Q: The target is a bacterial peptidase S24/S26A/S26B/S26C domain-containing protein: MIDEKEVMAYVRMPACFMQGCSEDIVIFRADGGNHFTDYGIYEGMFLFFDRKKRFKKGSLSCYINTAGDERPKYKVSDKSIIGYRHFGRLVLTLRNYEV

The starting design is a 94-residue minibinder: MSLEDLFDLDIEPLGEDGRPRIDYDFDDDVPPRARRAVRFIILLIAARSPGSKVKVSLSRDGDDYLLRYSVNGEPRRLLLRFDGDLVRIRRIPS

Where do they meet?

A: Binder loop residues 8–14 run along target I27–D31 and Y74–V76. The binder's second helix covers target M13, F17, I27 and F46, while its last strand pairs with target M8–M13. Every structure and effect here is predicted, not measured. Each variant is built on, and compared with, the best design so far, called the baseline.

Q: What happens with the binder replacements R39Y, F40I and I89Y?

A: R39 touches target E23, F40 sits against target M13, P14, F17 and L92, and I89 meets target M8, A9 and V11. The variant scores far below the baseline and has no reliable pose. Removing the F40 ring may leave a hydrophobic patch poorly covered, but no replacement is tested alone.

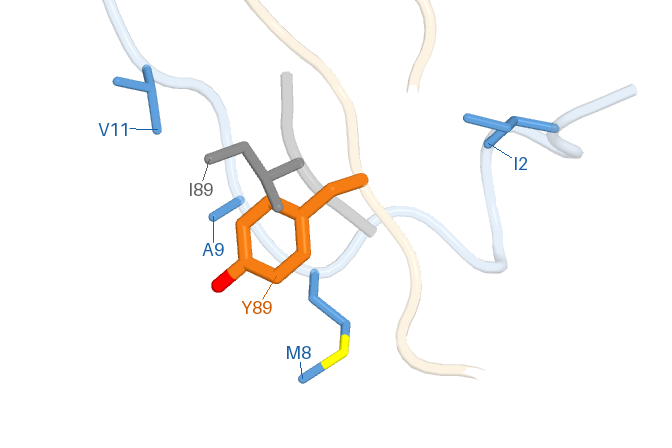
Binder I89Y near target M8, A9 and V11, with the old side chain gray, the new one orange and target residues blue. Throughout, dashed lines are the polar contacts of just the one model drawn; the text counts only contacts that most of the models share.

Q: And E12Q, R36I and R91K?

A: E12 pairs its backbone with target R29, close to target D31. R36 touches target M18, and R91 target M8. This scores far below the baseline, with its placement uncertain. Those modest contacts do not explain so large a drop.

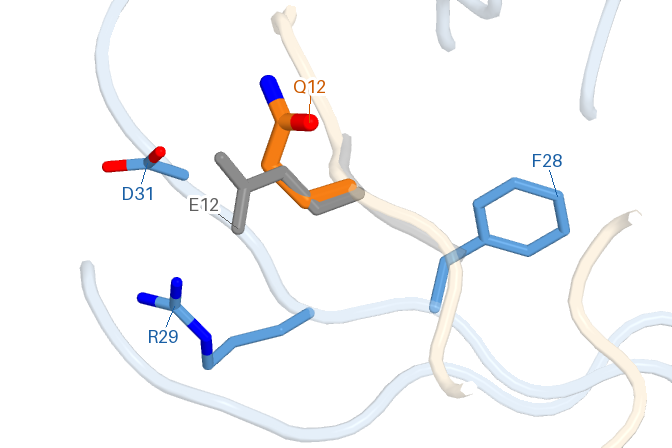
Binder E12Q beside target F28, R29 and D31.

Q: What about D5A, R19L and I89M?

A: D5 grazes target H35, R19 forms a salt bridge with target D24, and I89 lies along target M8 and A9. The result scores below the baseline, without a dependable pose. Leucine cannot keep the salt bridge, which may contribute.

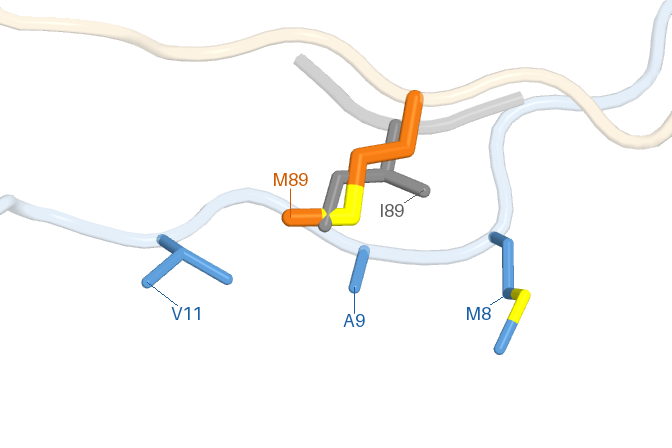
Binder I89M, overlaid on the baseline pose, near target M8, A9 and V11.

Q: How do L14S, P20E and R48L fare?

A: L14 and P20 both rest against target I27, and R48 against target F46. Together they score far below the baseline, and no clear arrangement emerges. Serine and glutamate are plausibly poor partners for the nonpolar I27.

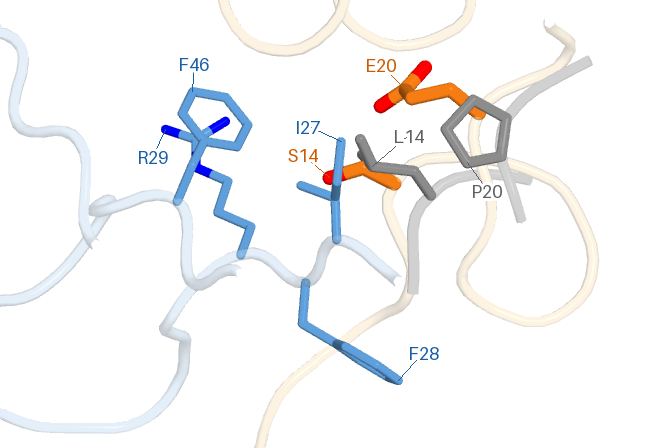
Binder L14S and P20E near target I27 and F46.

Q: What of P13Q, L43W and V87Y?

A: P13 meets target F28 and Y74, L43 nestles among target F17, I25, I27 and F48, and V87 touches target M13. The variant scores far below the baseline and cannot be placed reliably. Two large rings may crowd spaces fitted to smaller side chains.

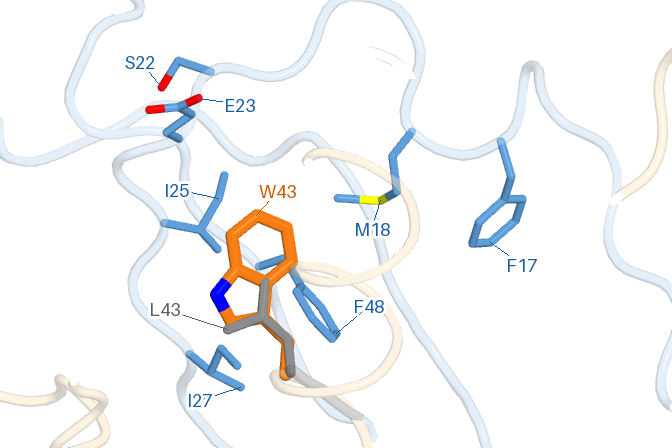
Binder L43W among target F17, I25, I27 and F48.

Q: And R19M, F40D and L43Y?

A: R19 pairs with target D24, while F40 and L43 share the hydrophobic surface around target F17. This set scores below the baseline, its pose unresolved. Burying a charged aspartate there is probably costly, though the other replacements may matter too.

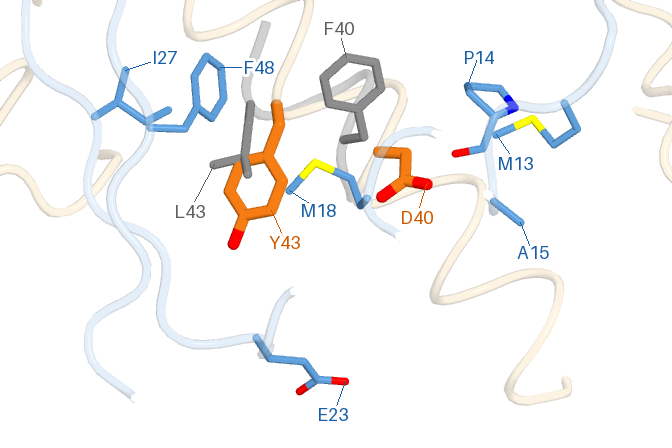
Binder F40D and L43Y near target M13, P14, I27 and F48.

Q: What do L14F, L86D and I89P do?

A: L14 touches target I27, L86 touches target Y10 and R12, and I89 makes backbone hydrogen bonds with target M8 and A9. They score far below the baseline, with no trustworthy pose. Proline lacks an amide hydrogen and restricts the backbone, so it may disrupt the strand pairing.

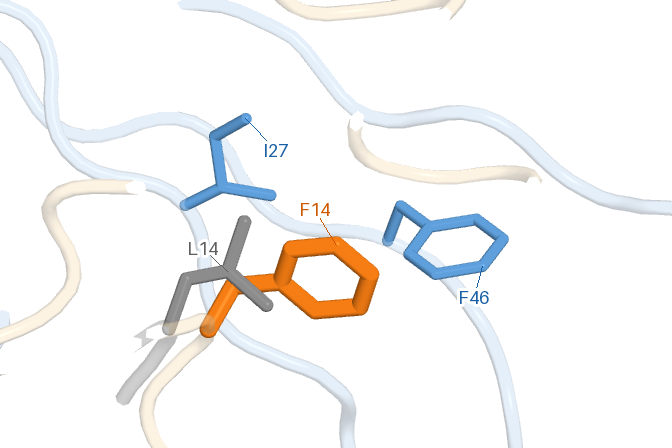
Binder L14F beside target I27 and F46.

Q: How about L9H, G18I and R90K?

A: L9 lies against target F36 and V76, G18 skims target V26 and I27, and R90 touches target E6. The variant scores below the baseline, and its contacts are uncertain. Histidine may be too polar for the leucine's site, or the loop may need glycine's flexibility.

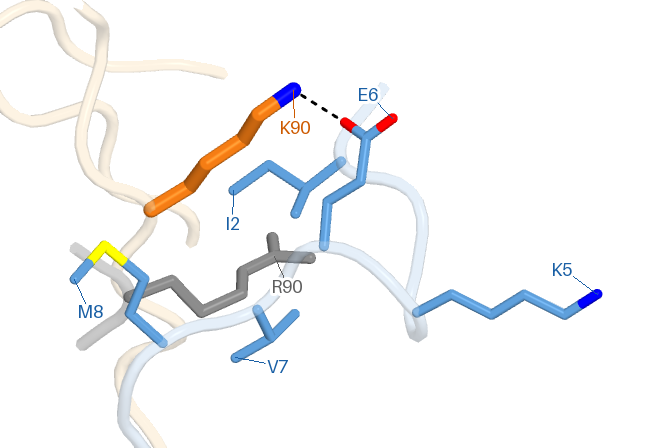
Binder R90K near target I2, E6 and V7.

Q: What happens with D10E, E12F and L14H?

A: D10 has a backbone hydrogen bond with target D31 and a salt bridge with target K75. E12 sits near that same negative D31, and L14 touches target I27. This scores above the baseline, so all three replacements carry forward.

F12 keeps the backbone bond to target R29 and rests against D31. H14 keeps its backbone bond to I27 and also reaches target F46, while E10 retains only glancing contacts. Elsewhere, binder I11 gains target L47 and binder R48 forms a salt bridge with target E98, though binder L43 loses target I27 and F48. Relief of charge repulsion at position 12, with a ring added to cover the surface, is a plausible reason, but the credit cannot be divided.

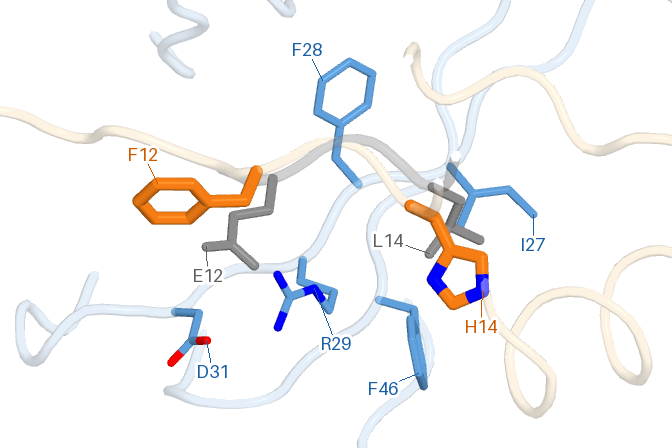
Binder L14H and E12F with target I27, R29, D31 and F46.

Q: And I41L, G84W and I92L?

A: None of these positions touches the target consistently in the new baseline. The variant nevertheless scores far below it, with no settled pose. Contacts offer no explanation; perhaps replacing a loop glycine strains the binder's own fold.

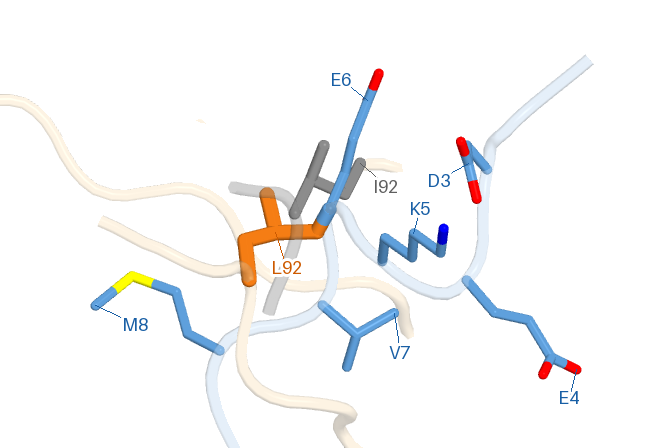
Binder I92L near target E6, V7 and M8.

Q: What about V54I, F82I and V87I?

A: V54 and F82 have no lasting target contact. V87 pairs its backbone with target V11 and touches target M13. Scoring above the baseline, this variant takes its place.

I87 keeps the backbone bond and now leans on V11 itself. Binder D85 gains target M18, while binder R33, F40 and L86 lose target M18, L92 and R12, respectively. Isoleucine retains valine's strand-friendly branching and adds a carbon, which may improve the fit. The other two replacements could also help through the binder's internal packing.

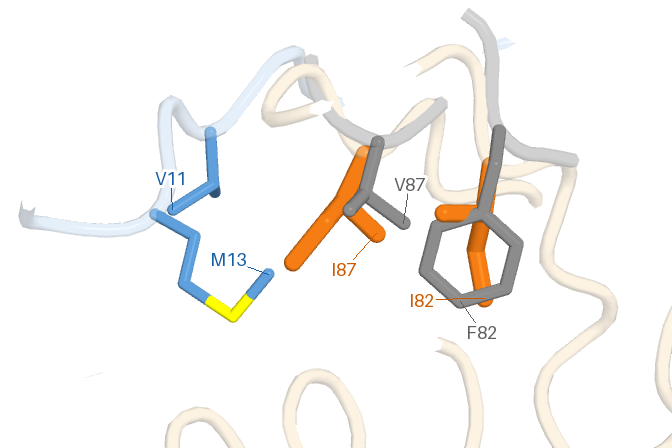
Binder V87I and F82I with target V11 and M13.

Q: How do L9A, I87T and R88L fare?

A: L9 covers target F36 and V76, I87 target V11, and R88 target Y10. The combination scores far below the baseline and lacks a reliable pose. Alanine and threonine both offer less nonpolar surface, possibly loosening two separate parts of the interface.

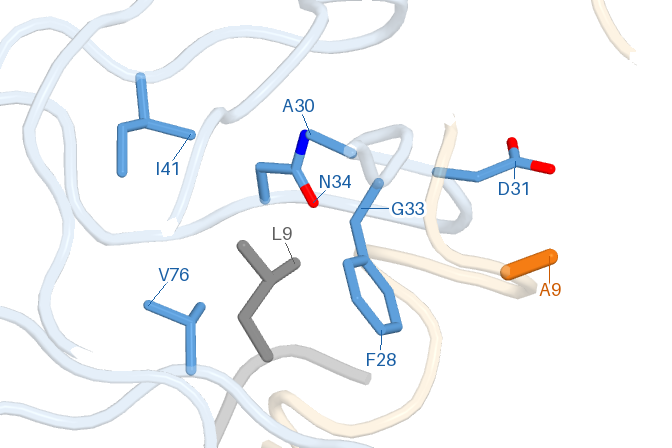
Binder L9A, overlaid on the baseline pose, near target F28, D31 and V76.

Q: What of I11V, P13V and R33V?

A: I11 fills a pocket lined by target F28, L47, F49, C62 and Y74–V76. P13 adjoins it at F28 and Y74, and R33 only brushes target M13 and M18. This scores far below the baseline, with placement in doubt. Valine may underfill the pocket, and losing proline may loosen the loop.

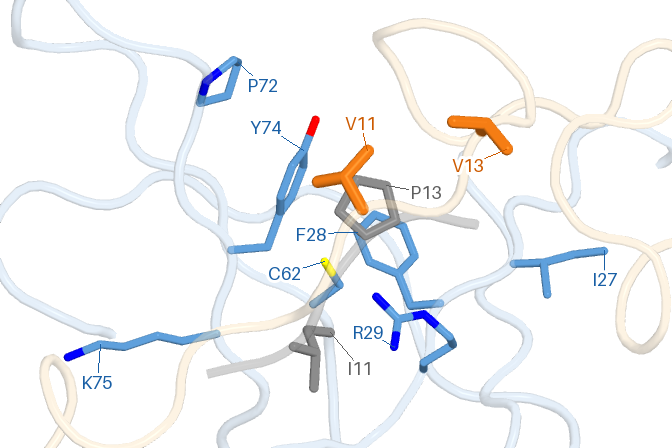
Binder I11V and P13V, overlaid on the baseline pose, near target F28, C62 and Y74.

Q: And H14F, D17R and A46R?

A: H14 contacts target I27, R29 and F46. D17 grazes target F28 and Y74, and A46 grazes target I27. The variant scores far below the baseline, leaving no dependable contacts to inspect. A long, charged arginine at position 46 may fit badly beside I27.

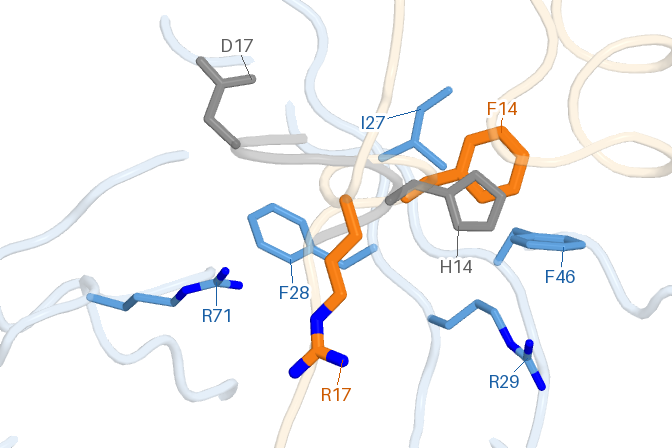
Binder H14F and D17R near target I27, F28, R29 and F46.

Q: What do P13A, R39F and A46L do?

A: P13 rests on target F28 and Y74, R39 has a salt bridge with target E23, and A46 lies at the edge of target I27. They score far below the baseline, with no clear pose. The loss of a charge pair or extra bulk at position 46 could be responsible.

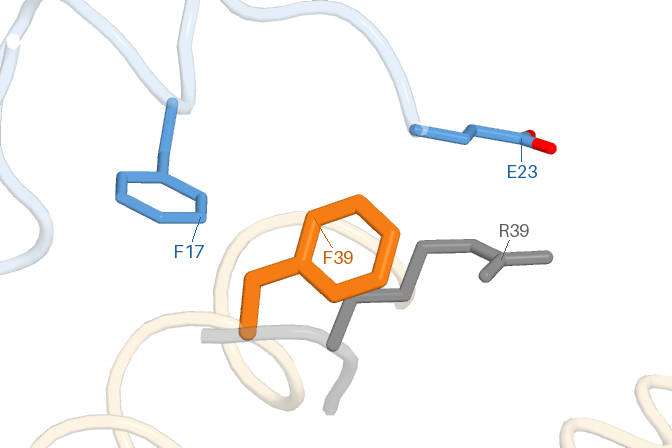
Binder R39F, overlaid on the baseline pose, near target F17 and E23.

Q: How about P13A, H14F and R90I?

A: P13 meets target F28 and Y74, H14 meets target I27, R29 and F46, and R90 meets target I2, E6 and V7. This variant scores below the baseline.

A13 retains both aromatic partners, but F14 keeps only I27, and I90 loses V7. Binder L9 gains target H35, while binder I11 and A47 lose target K75 and I27, respectively. Thinner packing may explain the decline. Since a pose survives with P13A and H14F, their companion replacements probably contribute to the larger drops in the previous two variants.

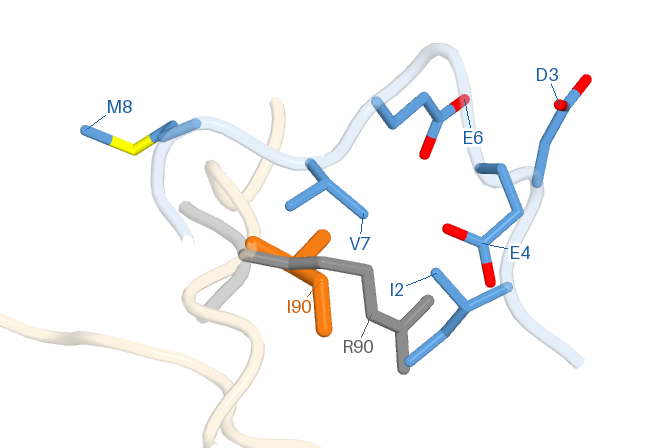
Binder R90I near target I2, E6 and V7.

Q: What happens with E4D, N72D and I89Y?

A: E4 forms a salt bridge with target K79, N72 has no regular target partner, and I89 pairs with target M8 and A9. The variant scores above the baseline and becomes the new one.

Neither aspartate contacts the target consistently. Y89 keeps the backbone bond to A9 and trades M8 for target Y10. Binder D64 now hydrogen-bonds to the backbone of target M1, and binder F40 regains target L92, while binder R88 and R91 lose target Y10 and M8. Aromatic packing against Y10 and contact with the target's N-terminus may both help, though no replacement is isolated. I89Y also appears in the first variant, which suggests that R39Y or F40I drives that drop, although the background differs.

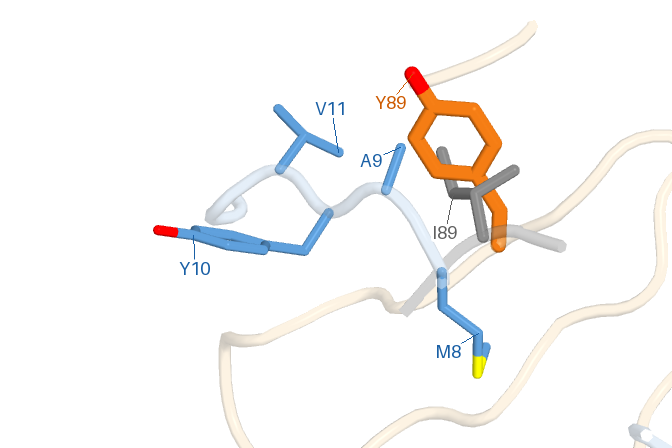
Binder I89Y beside target M8, A9, Y10 and V11.

Q: And D64V, R88L and Y89S?

A: D64 hydrogen-bonds to the backbone of target M1 and I2. R88 lightly touches target A9 and Y10, and Y89 lies against both. This scores far below the baseline.

The binder shifts position. V64 has no stable target contact, L88 meets target R12, and S89 hydrogen-bonds to the backbone of target A9 and V11. Binder F40 also loses target V11 and P14. Serine's new bonds apparently cannot make up for the lost ring packing and N-terminal contacts.

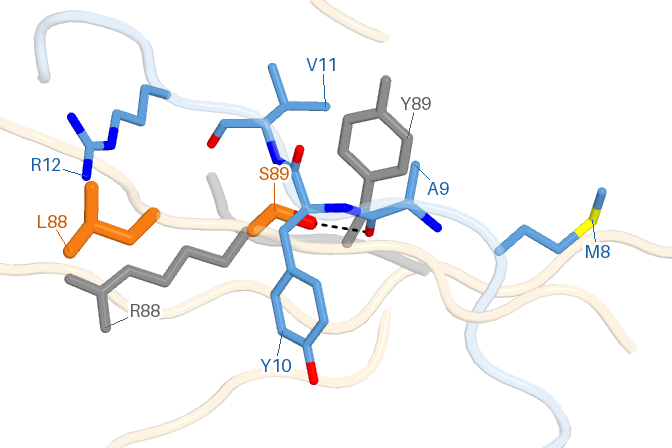
Binder Y89S and R88L near target A9, Y10, V11 and R12.

Q: Which design is best overall?

A: The one carrying E4D, D10E, E12F, L14H, V54I, N72D, F82I, V87I and I89Y. It scores far above the start, and its interface is predicted with confidence. Its sequence is: MSLDDLFDLEIFPHGEDGRPRIDYDFDDDVPPRARRAVRFIILLIAARSPGSKIKVSLSRDGDDYLLRYSVDGEPRRLLLRIDGDLIRYRRIPS

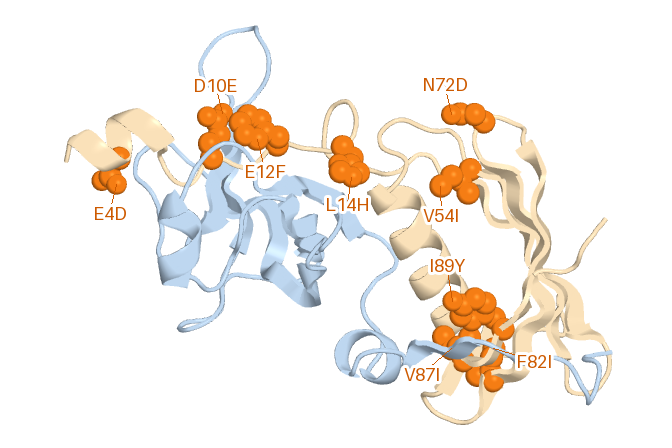
The whole final complex, with the target pale blue, the binder pale orange and side chains that differ from the start as orange spheres.

Q: What does this target want from a binder?

A: The predictions favor backbone pairing at two sites with a hydrophobic helix face alongside. Because replacements come in groups, individual preferences remain inferences.

In the binder's loop, they favor nonpolar L9 against target F36, pocket-filling I11, and compact P13 against target F28 and Y74. An uncharged ring at position 12 suits the surface beside target D31, and histidine at 14 reaches target I27, R29 and F46.

On the helix, they favor aromatic F40 and aliphatic L43 around target F17, with small residues at 46 and 47. Binder R19, R39 and R48 supply positive partners for target D24, E23 and E98, while binder D85 pairs with target R12.

Along the last strand, they favor branched, nonpolar I87 against target V11 and aromatic Y89 against target A9 and Y10, with binder D64 accepting hydrogen bonds from the target's N-terminal backbone.

They disfavor sets of replacements that shrink or add charge to the hydrophobic anchors, crowd the helix face, remove the arginine salt bridges or put proline in the pairing strand.